The target was a Ppx/GppA phosphatase N-terminal domain-containing protein from an Armatimonadota bacterium. Its site comprised a largely hydrophobic β-sheet surface, bordered by charged residues, and a neighbouring helix.

Target sequence: MRVGVIDIGSNSVLLLVGERVESGWRILIDTARITRLGEGFSAEQRLQPQAIERTLQAIDEYLSICRALKVERVIAVATAVVREARNQEAFVNAVRQRLSASSPAGSTNPPPPPQDAC

Starting minibinder, 71 residues: MSALERFRRFFRRQLRRRGLEEEFGEDDFEAVFDDEGVDDDEALETLAEMVIMALKRRRRRGRRDYYFVLR

In silico complex, binder last:
Amino acid sequence: MRVGVIDIGSNSVLLLVGERVESGWRILIDTARITRLGEGFSAEQRLQPQAIERTLQAIDEYLSICRALKVERVIAVATAVVREARNQEAFVNAVRQRLSASSPAGSTNPPPPPQDAC
Amino acid sequence: MSALERFRRFFRRQLRRRGLEEEFGEDDFEAVFDDEGVDDDEALETLAEMVIMALKRRRRRGRRDYYFVLR
Repeated sequence: MRVGVIDIGSNSVLLLVGERVESGWRILIDTARITRLGEGFSAEQRLQPQAIERTLQAIDEYLSICRALKVERVIAVATAVVREARNQEAFVNAVRQRLSASSPAGSTNPPPPPQDAC
Repeated sequence: MSALERFRRFFRRQLRRRGLEEEFGEDDFEAVFDDEGVDDDEALETLAEMVIMALKRRRRRGRRDYYFVLR
């Protein structure tokens, strides 16, 4: 089973993809992209629109990698800056929608099996 | 019980097993995933283990990122 973690930080977004094996974990991807999600967060406690866009774009690319590696489960975790943000709901919803769209068992149809038996 | 609540239970169990309860907690992050896409406890426990690994790597990477930015 392959699983992916998207770790959404105030400075960077990480992708860790691992495969569970009998003796533990095999790491397939361990990468990061600087997105500066917390840029300009300051006194208004709001995630900036451009920072959100950069972060969501990185997440979209990470999800494409996960699809290519046939990752079965993806979870996103976000640091305290997102938890403290006044506009966190819009951001969290955008992330959740992307995870739902890429779920192989969830909201999208799997590819049909390669067979002619009908 | 929601998949998020089950995930948080496994996450706490993994922290206890690793002796990391003082270093990490479920209040240190918001977890986001599709509840409909995660349907068994083995998957959730596996996710919890991977999240702990990712958080440990972020702690090291974040400290290095901060250091490099200041140079």

All structures and binding outcomes were predictions, with no experimental measurements behind them. In the starting model, a short binder strand paired with target Ala76 and Ala78, and the binder's second helix lay across the sheet. Each variant was made from, and compared with, the best design to that point, called the working design.

With Phe33Tyr and Arg57Tyr, the binder was predicted to grip the target less well. Loop residue Phe33 had rested on target Ile75, while Arg57, in the second helix, had contacted target Leu16 and formed a salt bridge with target Asp30. The variant could not be placed reliably, so its contacts offered no explanation.

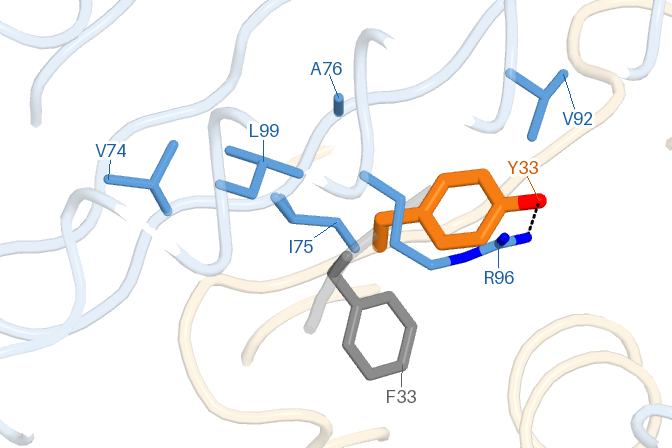
Phe33Tyr near target Ile75 and Leu99, with the old side chain gray, the new one orange and target residues blue. In every panel, a dashed line is a polar contact in that particular model; the discussion ignores those that don't recur across predictions.

Introducing Gly37Lys and Tyr66His raised predicted binding. Loop residue Gly37 had only grazed target Arg73. Lys37 hydrogen-bonded to it through its own backbone, bonded to the backbone of target Ser100 and lay against target Ser103. Position 66 made no lasting contact in either form, suggesting that the longer reach of lysine mattered, although it was not tested alone. Both edits entered the working design.

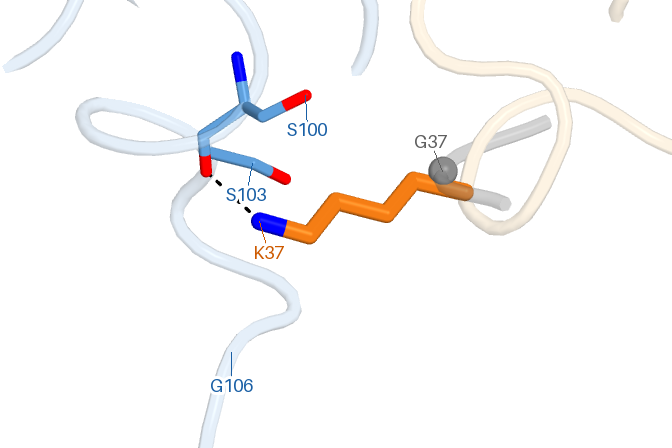
Gly37Lys with target Ser100, Ser103 and Gly106.

Predicted binding by the Phe33Ala, Arg58Gln variant trailed that of the working design. Ala33 still touched target Ile75. In the second helix, Arg58 had formed a salt bridge with target Asp7, hydrogen-bonded to the backbone of Asp7 and Ser12, and contacted Leu14. The shorter, neutral glutamine merely touched Asp7, a plausible source of the decline.

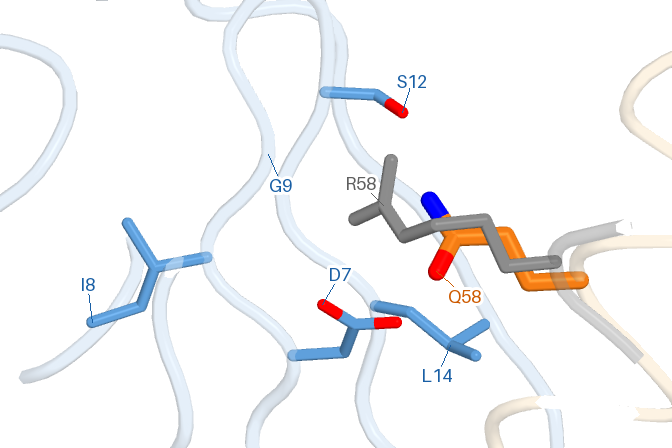
Arg58Gln with target Asp7, Ser12 and Leu14.

The binder carrying Asp27Gln and Met50Tyr greatly underperformed the working design in predicted binding. Loop residue Asp27 had bonded through its backbone to target Arg83. Met50, in the second helix, had nestled among target Val3, Val5, Leu16, Val17, Gly18 and Trp25. No dependable binding arrangement emerged; a rigid, polar-tipped ring may have fitted poorly where flexible methionine had sat.

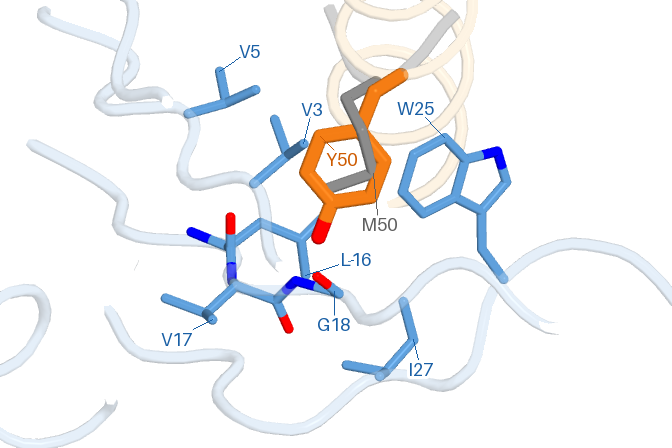
Met50Tyr among target Val3, Val5, Leu16 and Trp25.

With Phe7Tyr and Ala31Leu, the modelled grip was much weaker. Tyr7, in the first helix, kept the contact with target Ile75. Strand residue Ala31 had lightly brushed target residues 75 to 77, whereas Leu31 pressed on Val77. Contacts with target Ile27, Arg73 and Ser100 disappeared elsewhere, so the added bulk or hydroxyl may have disturbed the binder's seating.

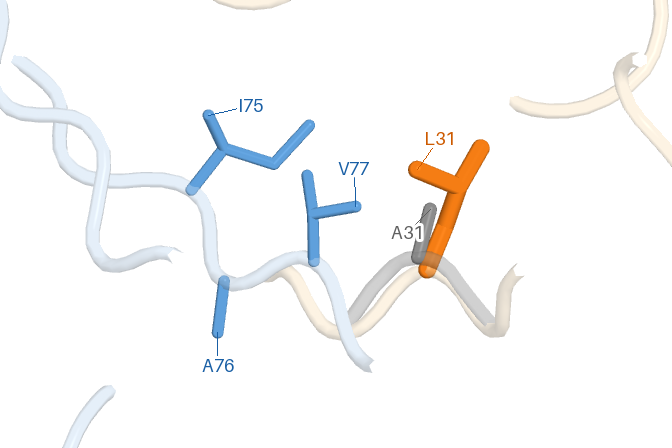
Ala31Leu beside target Ile75, Ala76 and Val77.

Introducing Asp65Thr left predicted binding essentially intact. Asp65, at the end of the second helix, had made a backbone hydrogen bond to target Ser10, and threonine made no stable contact. That peripheral bond appeared dispensable, and the edit was not kept.

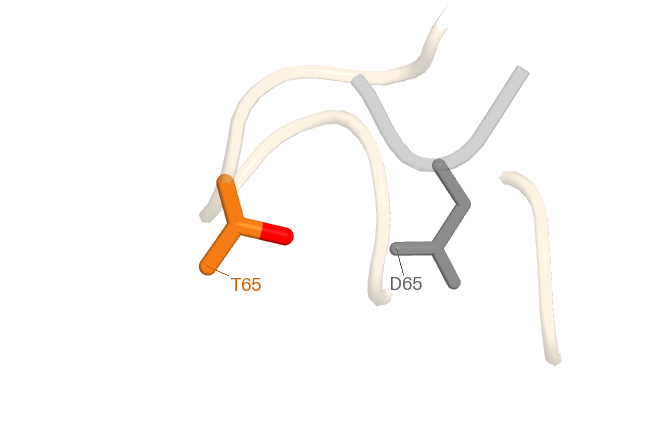
Asp65Thr, with the old binder overlaid on the new pose and no target residue near enough to draw.

Computed binding by the Asp27Gln, Arg57Glu variant resembled that of the working design. Gln27 preserved the backbone bond to target Arg83, making Met50Tyr the likelier cause of the earlier large drop. Glu57 touched target Leu14 instead of Leu16 and replaced the salt bridge to target Asp30 with a like-charge pairing. New contacts with target Met1 and Thr31 may have compensated. Neither edit was retained.

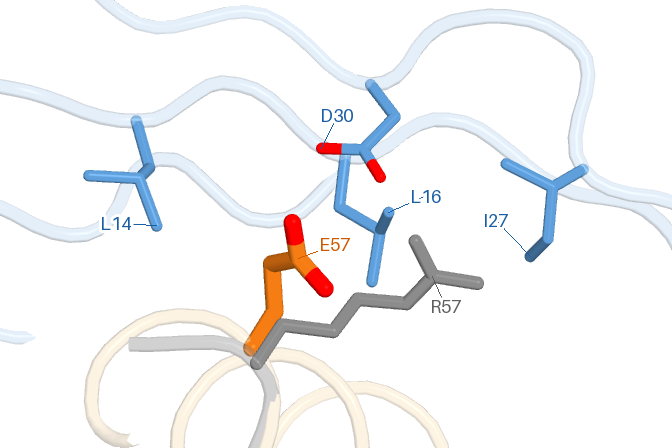
Arg57Glu with target Leu14, Leu16 and Asp30.

The binder carrying Arg58Val and Arg71Ser fell below the working design in predicted binding. Val58 touched target Asp7 without arginine's salt bridge or hydrogen bonds, and the binder shifted on the target. Terminal position 71 had no persistent contact before or after. As with glutamine, the result pointed to a need for length and positive charge at position 58.

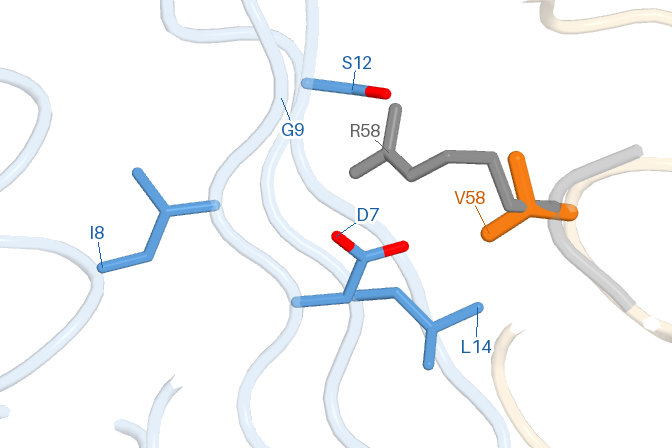
Arg58Val with target Asp7, Ser12 and Leu14.

With Phe7Leu and Phe29Leu, the binder was expected to hold the target less tightly. Leu7 scarcely reached target Ile75, and Leu29, in the loop before the strand, lost phenylalanine's contact with target Val77. The binder moved, and its Asp34 separated from target Ser100. The smaller side chains probably covered this hydrophobic strand less fully.

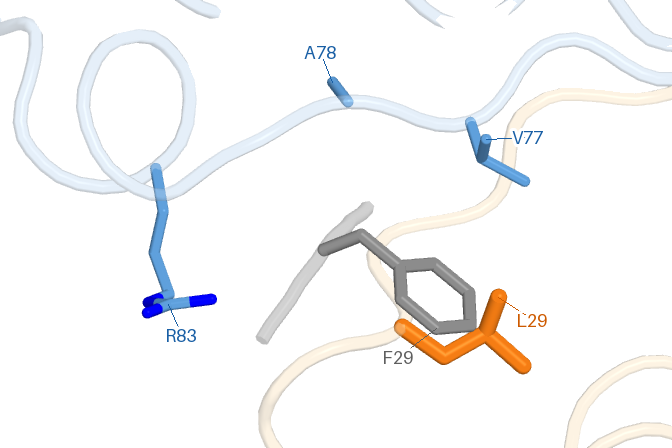
Phe29Leu near target Val77, Ala78 and Arg83.

Introducing Val32Ile increased predicted binding. This strand position kept its backbone pairing with target Ala76 and its contacts with Val92, Val95, Arg96 and Leu99 on the target helix. Isoleucine also rested against Ala76, and binder Thr46 gained a hydrogen bond to target Arg20. The extra carbon probably filled the pocket between strand and helix more completely. The edit was carried forward.

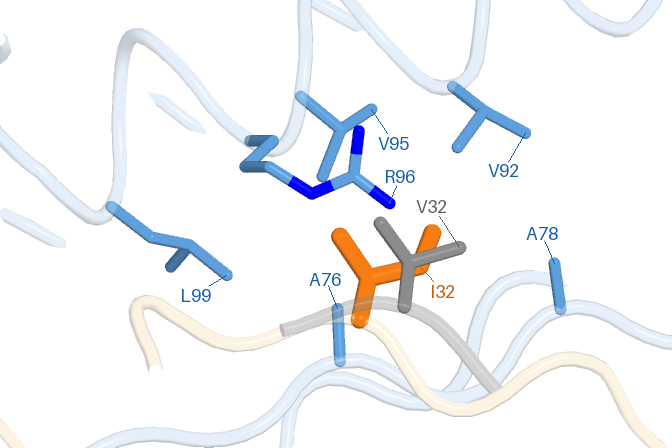
Val32Ile among target Ala76, Val92, Val95, Arg96 and Leu99.

Predicted binding by the Glu30Ile, Ala43Ser variant surpassed that of the working design. Strand residue Glu30 had offered only backbone pairing with target Ala78; isoleucine kept this and added contacts with target Val82, Arg83, Gln88 and Val92. In the second helix, Ser43 hydrogen-bonded to target Arg73, which alanine had simply touched. Either gain could have outweighed the loss of bonds from binder Asp34 and Lys37. Both edits were kept.

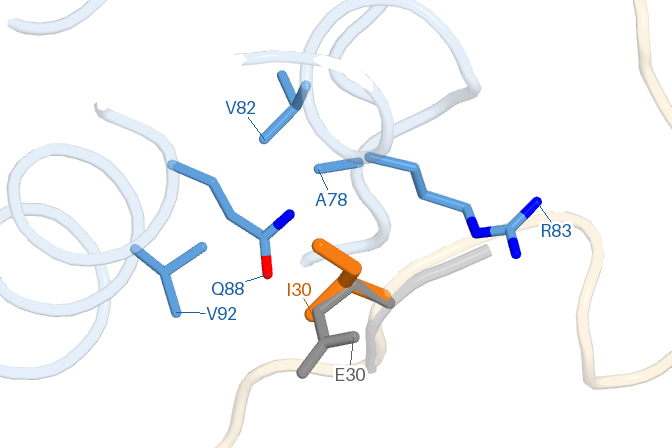
Glu30Ile with target Ala78, Val82, Arg83, Gln88 and Val92.

The binder carrying Ile32Met and Leu70Ile roughly matched the working design in computed binding. Met32 preserved the strand pairing and traded target Leu99 for Val77 and Ala78, while position 70 stayed off the interface. The pocket apparently accepted either hydrophobic side chain, and the working design was unchanged.

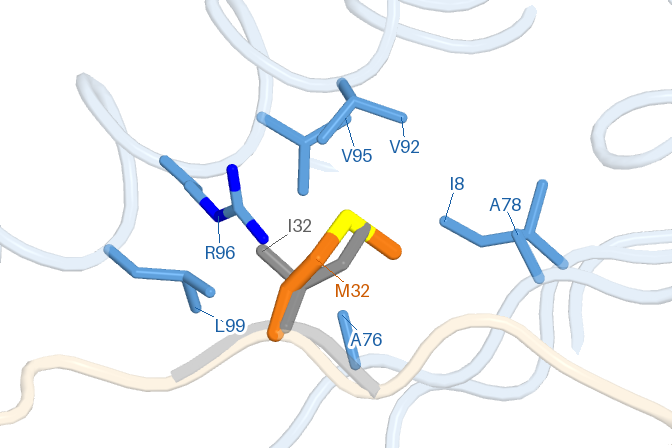
Ile32Met among target Ala76, Ala78, Val92 and Leu99.

With Met53Glu, the predicted grip was about the same. Met53, in the second helix, had lain against target Trp25 and Ile27, whereas glutamate touched Leu16. Binder Thr46 and Leu47 gained contact with target Val3, possibly offsetting the loss. The position seemed tolerant of charge, but the edit was not adopted.

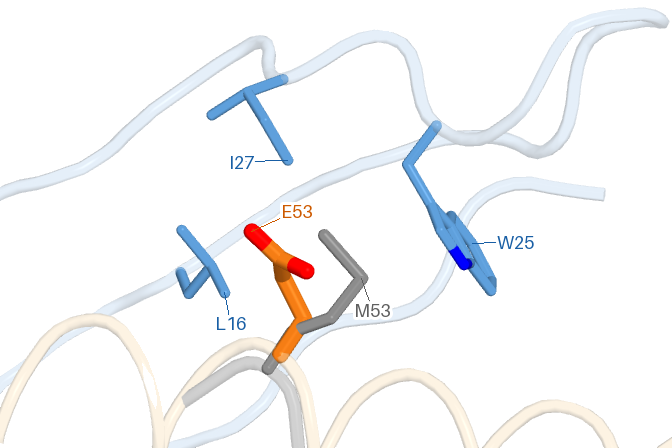
Met53Glu with target Leu16, Trp25 and Ile27.

Introducing Asp28Asn lowered predicted binding. Both forms of this loop residue only skimmed target Ala78, Thr79, Ala80 and Arg83. Elsewhere, binder Ile30 lost target Gln88, and binder Arg58 lost its bonds to the target backbone. Removing a negative charge near Arg83 may have contributed, although the local contacts did not explain the result.

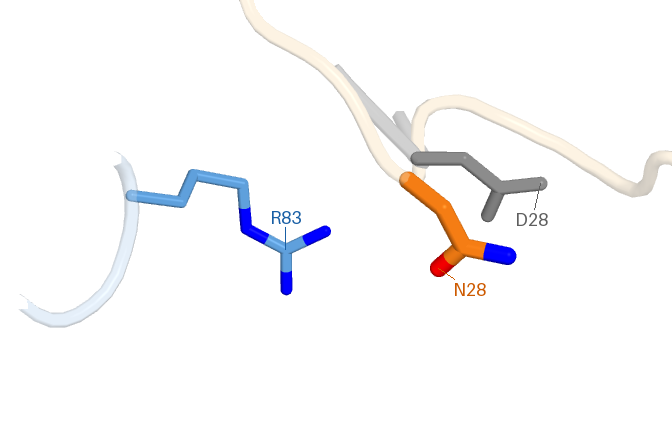
Asp28Asn near target Arg83.

Modelled binding by the Met53Lys, Ala54Trp variant fell short of that of the working design. Lys53 kept the contacts with target Trp25 and Ile27. In the same helix, Ala54 had touched target Val5; tryptophan also reached Val77 and Asp7, hydrogen-bonding to the latter. Binder Arg58, however, lost its bonds to the backbone of target Asp7 and Ser12, suggesting that the large ring had crowded it out.

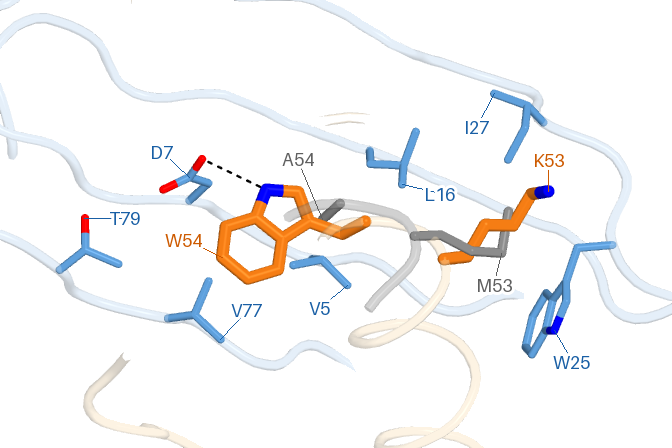
Ala54Trp and Met53Lys with target Val5, Asp7, Trp25, Ile27 and Val77.

The binder carrying Asp34Ser underperformed the working design in predicted binding. Serine retained this loop position's contact with target Ser100 and added a hydrogen bond to it. The contacts therefore did not account for the decline, which may have reflected the lost charge or altered loop preferences.

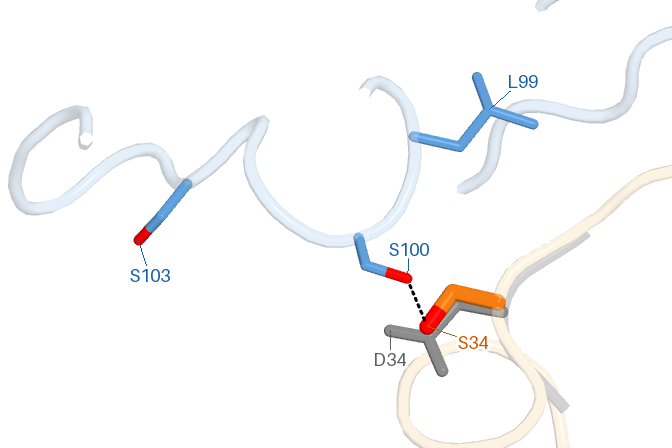
Asp34Ser with target Leu99, Ser100 and Ser103.

With Ile32Met and Phe33Gln, the computed grip was far weaker. Met32 left its pocket and its pairing with target Ala76 for Arg73 and Ile75. Gln33 abandoned target Ile75 and paired with Val74, while binder Asp28 replaced Ile30 opposite target Ala78, indicating that the strand had slipped out of register. Because Met32 had been tolerated earlier, losing the hydrophobic Phe33 was the likelier trigger.

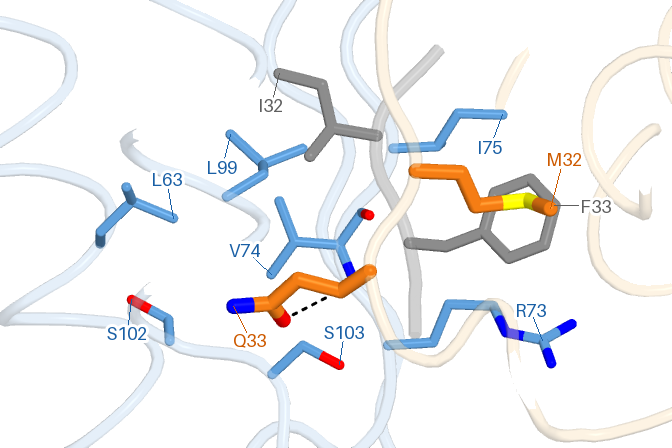
Phe33Gln and Ile32Met near target Arg73, Val74, Ile75 and Leu99, with the old binder overlaid on the new pose.

Introducing Val38Ala and Glu42Asp reduced predicted binding. Loop residue Val38 had rested against target Arg73, and alanine no longer did so. Position 42, in the second helix, made no lasting contact in either form. Binder Ser43 also lost its bond to Arg73, and new bonds from binder Asp34 and Lys37 apparently did not compensate.

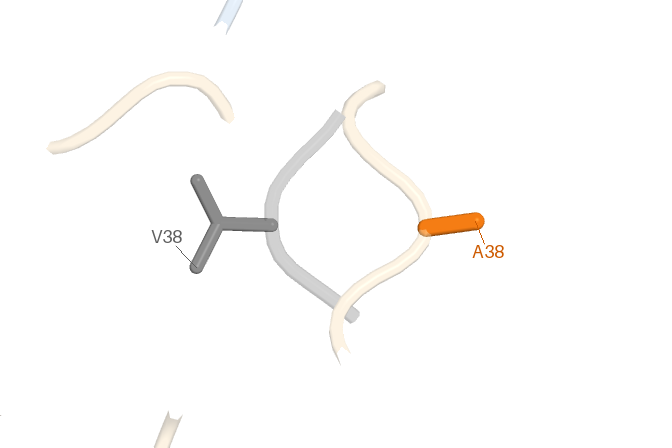
Val38Ala, with the old binder overlaid on the new pose and no target residue near enough to draw.

The best design overall combined Glu30Ile, Val32Ile, Gly37Lys, Ala43Ser and Tyr66His. It had a confidently modelled interface and was predicted to bind far better than the starting design.

Final sequence: MSALERFRRFFRRQLRRRGLEEEFGEDDFIAIFDDEKVDDDESLETLAEMVIMALKRRRRRGRRDHYFVLR

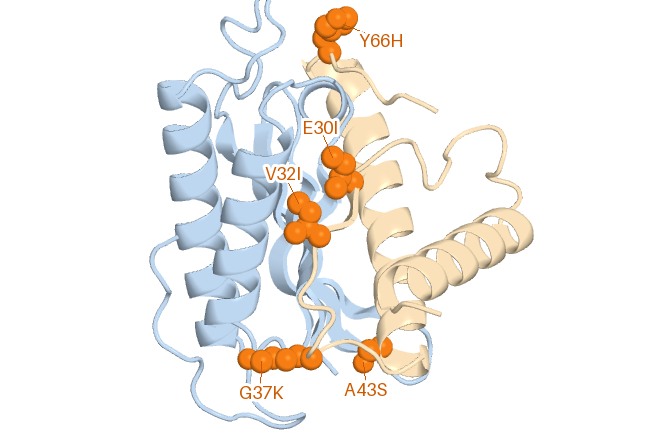
The final complex, with the target pale blue, the binder pale orange and side chains changed from the start as orange spheres.

The predictions favored a binder strand paired with target Ala76 and Ala78, with hydrophobic side chains facing the target helix: isoleucine at position 30 and isoleucine or methionine at 32. They also favored phenylalanines at 7, 29 and 33 over target Ile75 and Val77. Along the second helix, the preferred arrangement had flexible Met50 against target Val3, Leu16 and Trp25, small Ala54 over Val5, and long, cationic Arg58 at Asp7 and Ser12. Binder Val38, Asp40 and Ser43 supplied packing, a salt bridge and a hydrogen bond to target Arg73. Many of these preferences were inferred from paired edits.

Binder positions 53 and 65 tolerated the single substitutions tested, and 57 accepted glutamate in a paired edit. The predictions argued against bulkier residues at 31, 50 and 54, shortening Arg58, making position 33 polar, and replacing the aspartates at 28 and 34, even where an edit added a contact of its own.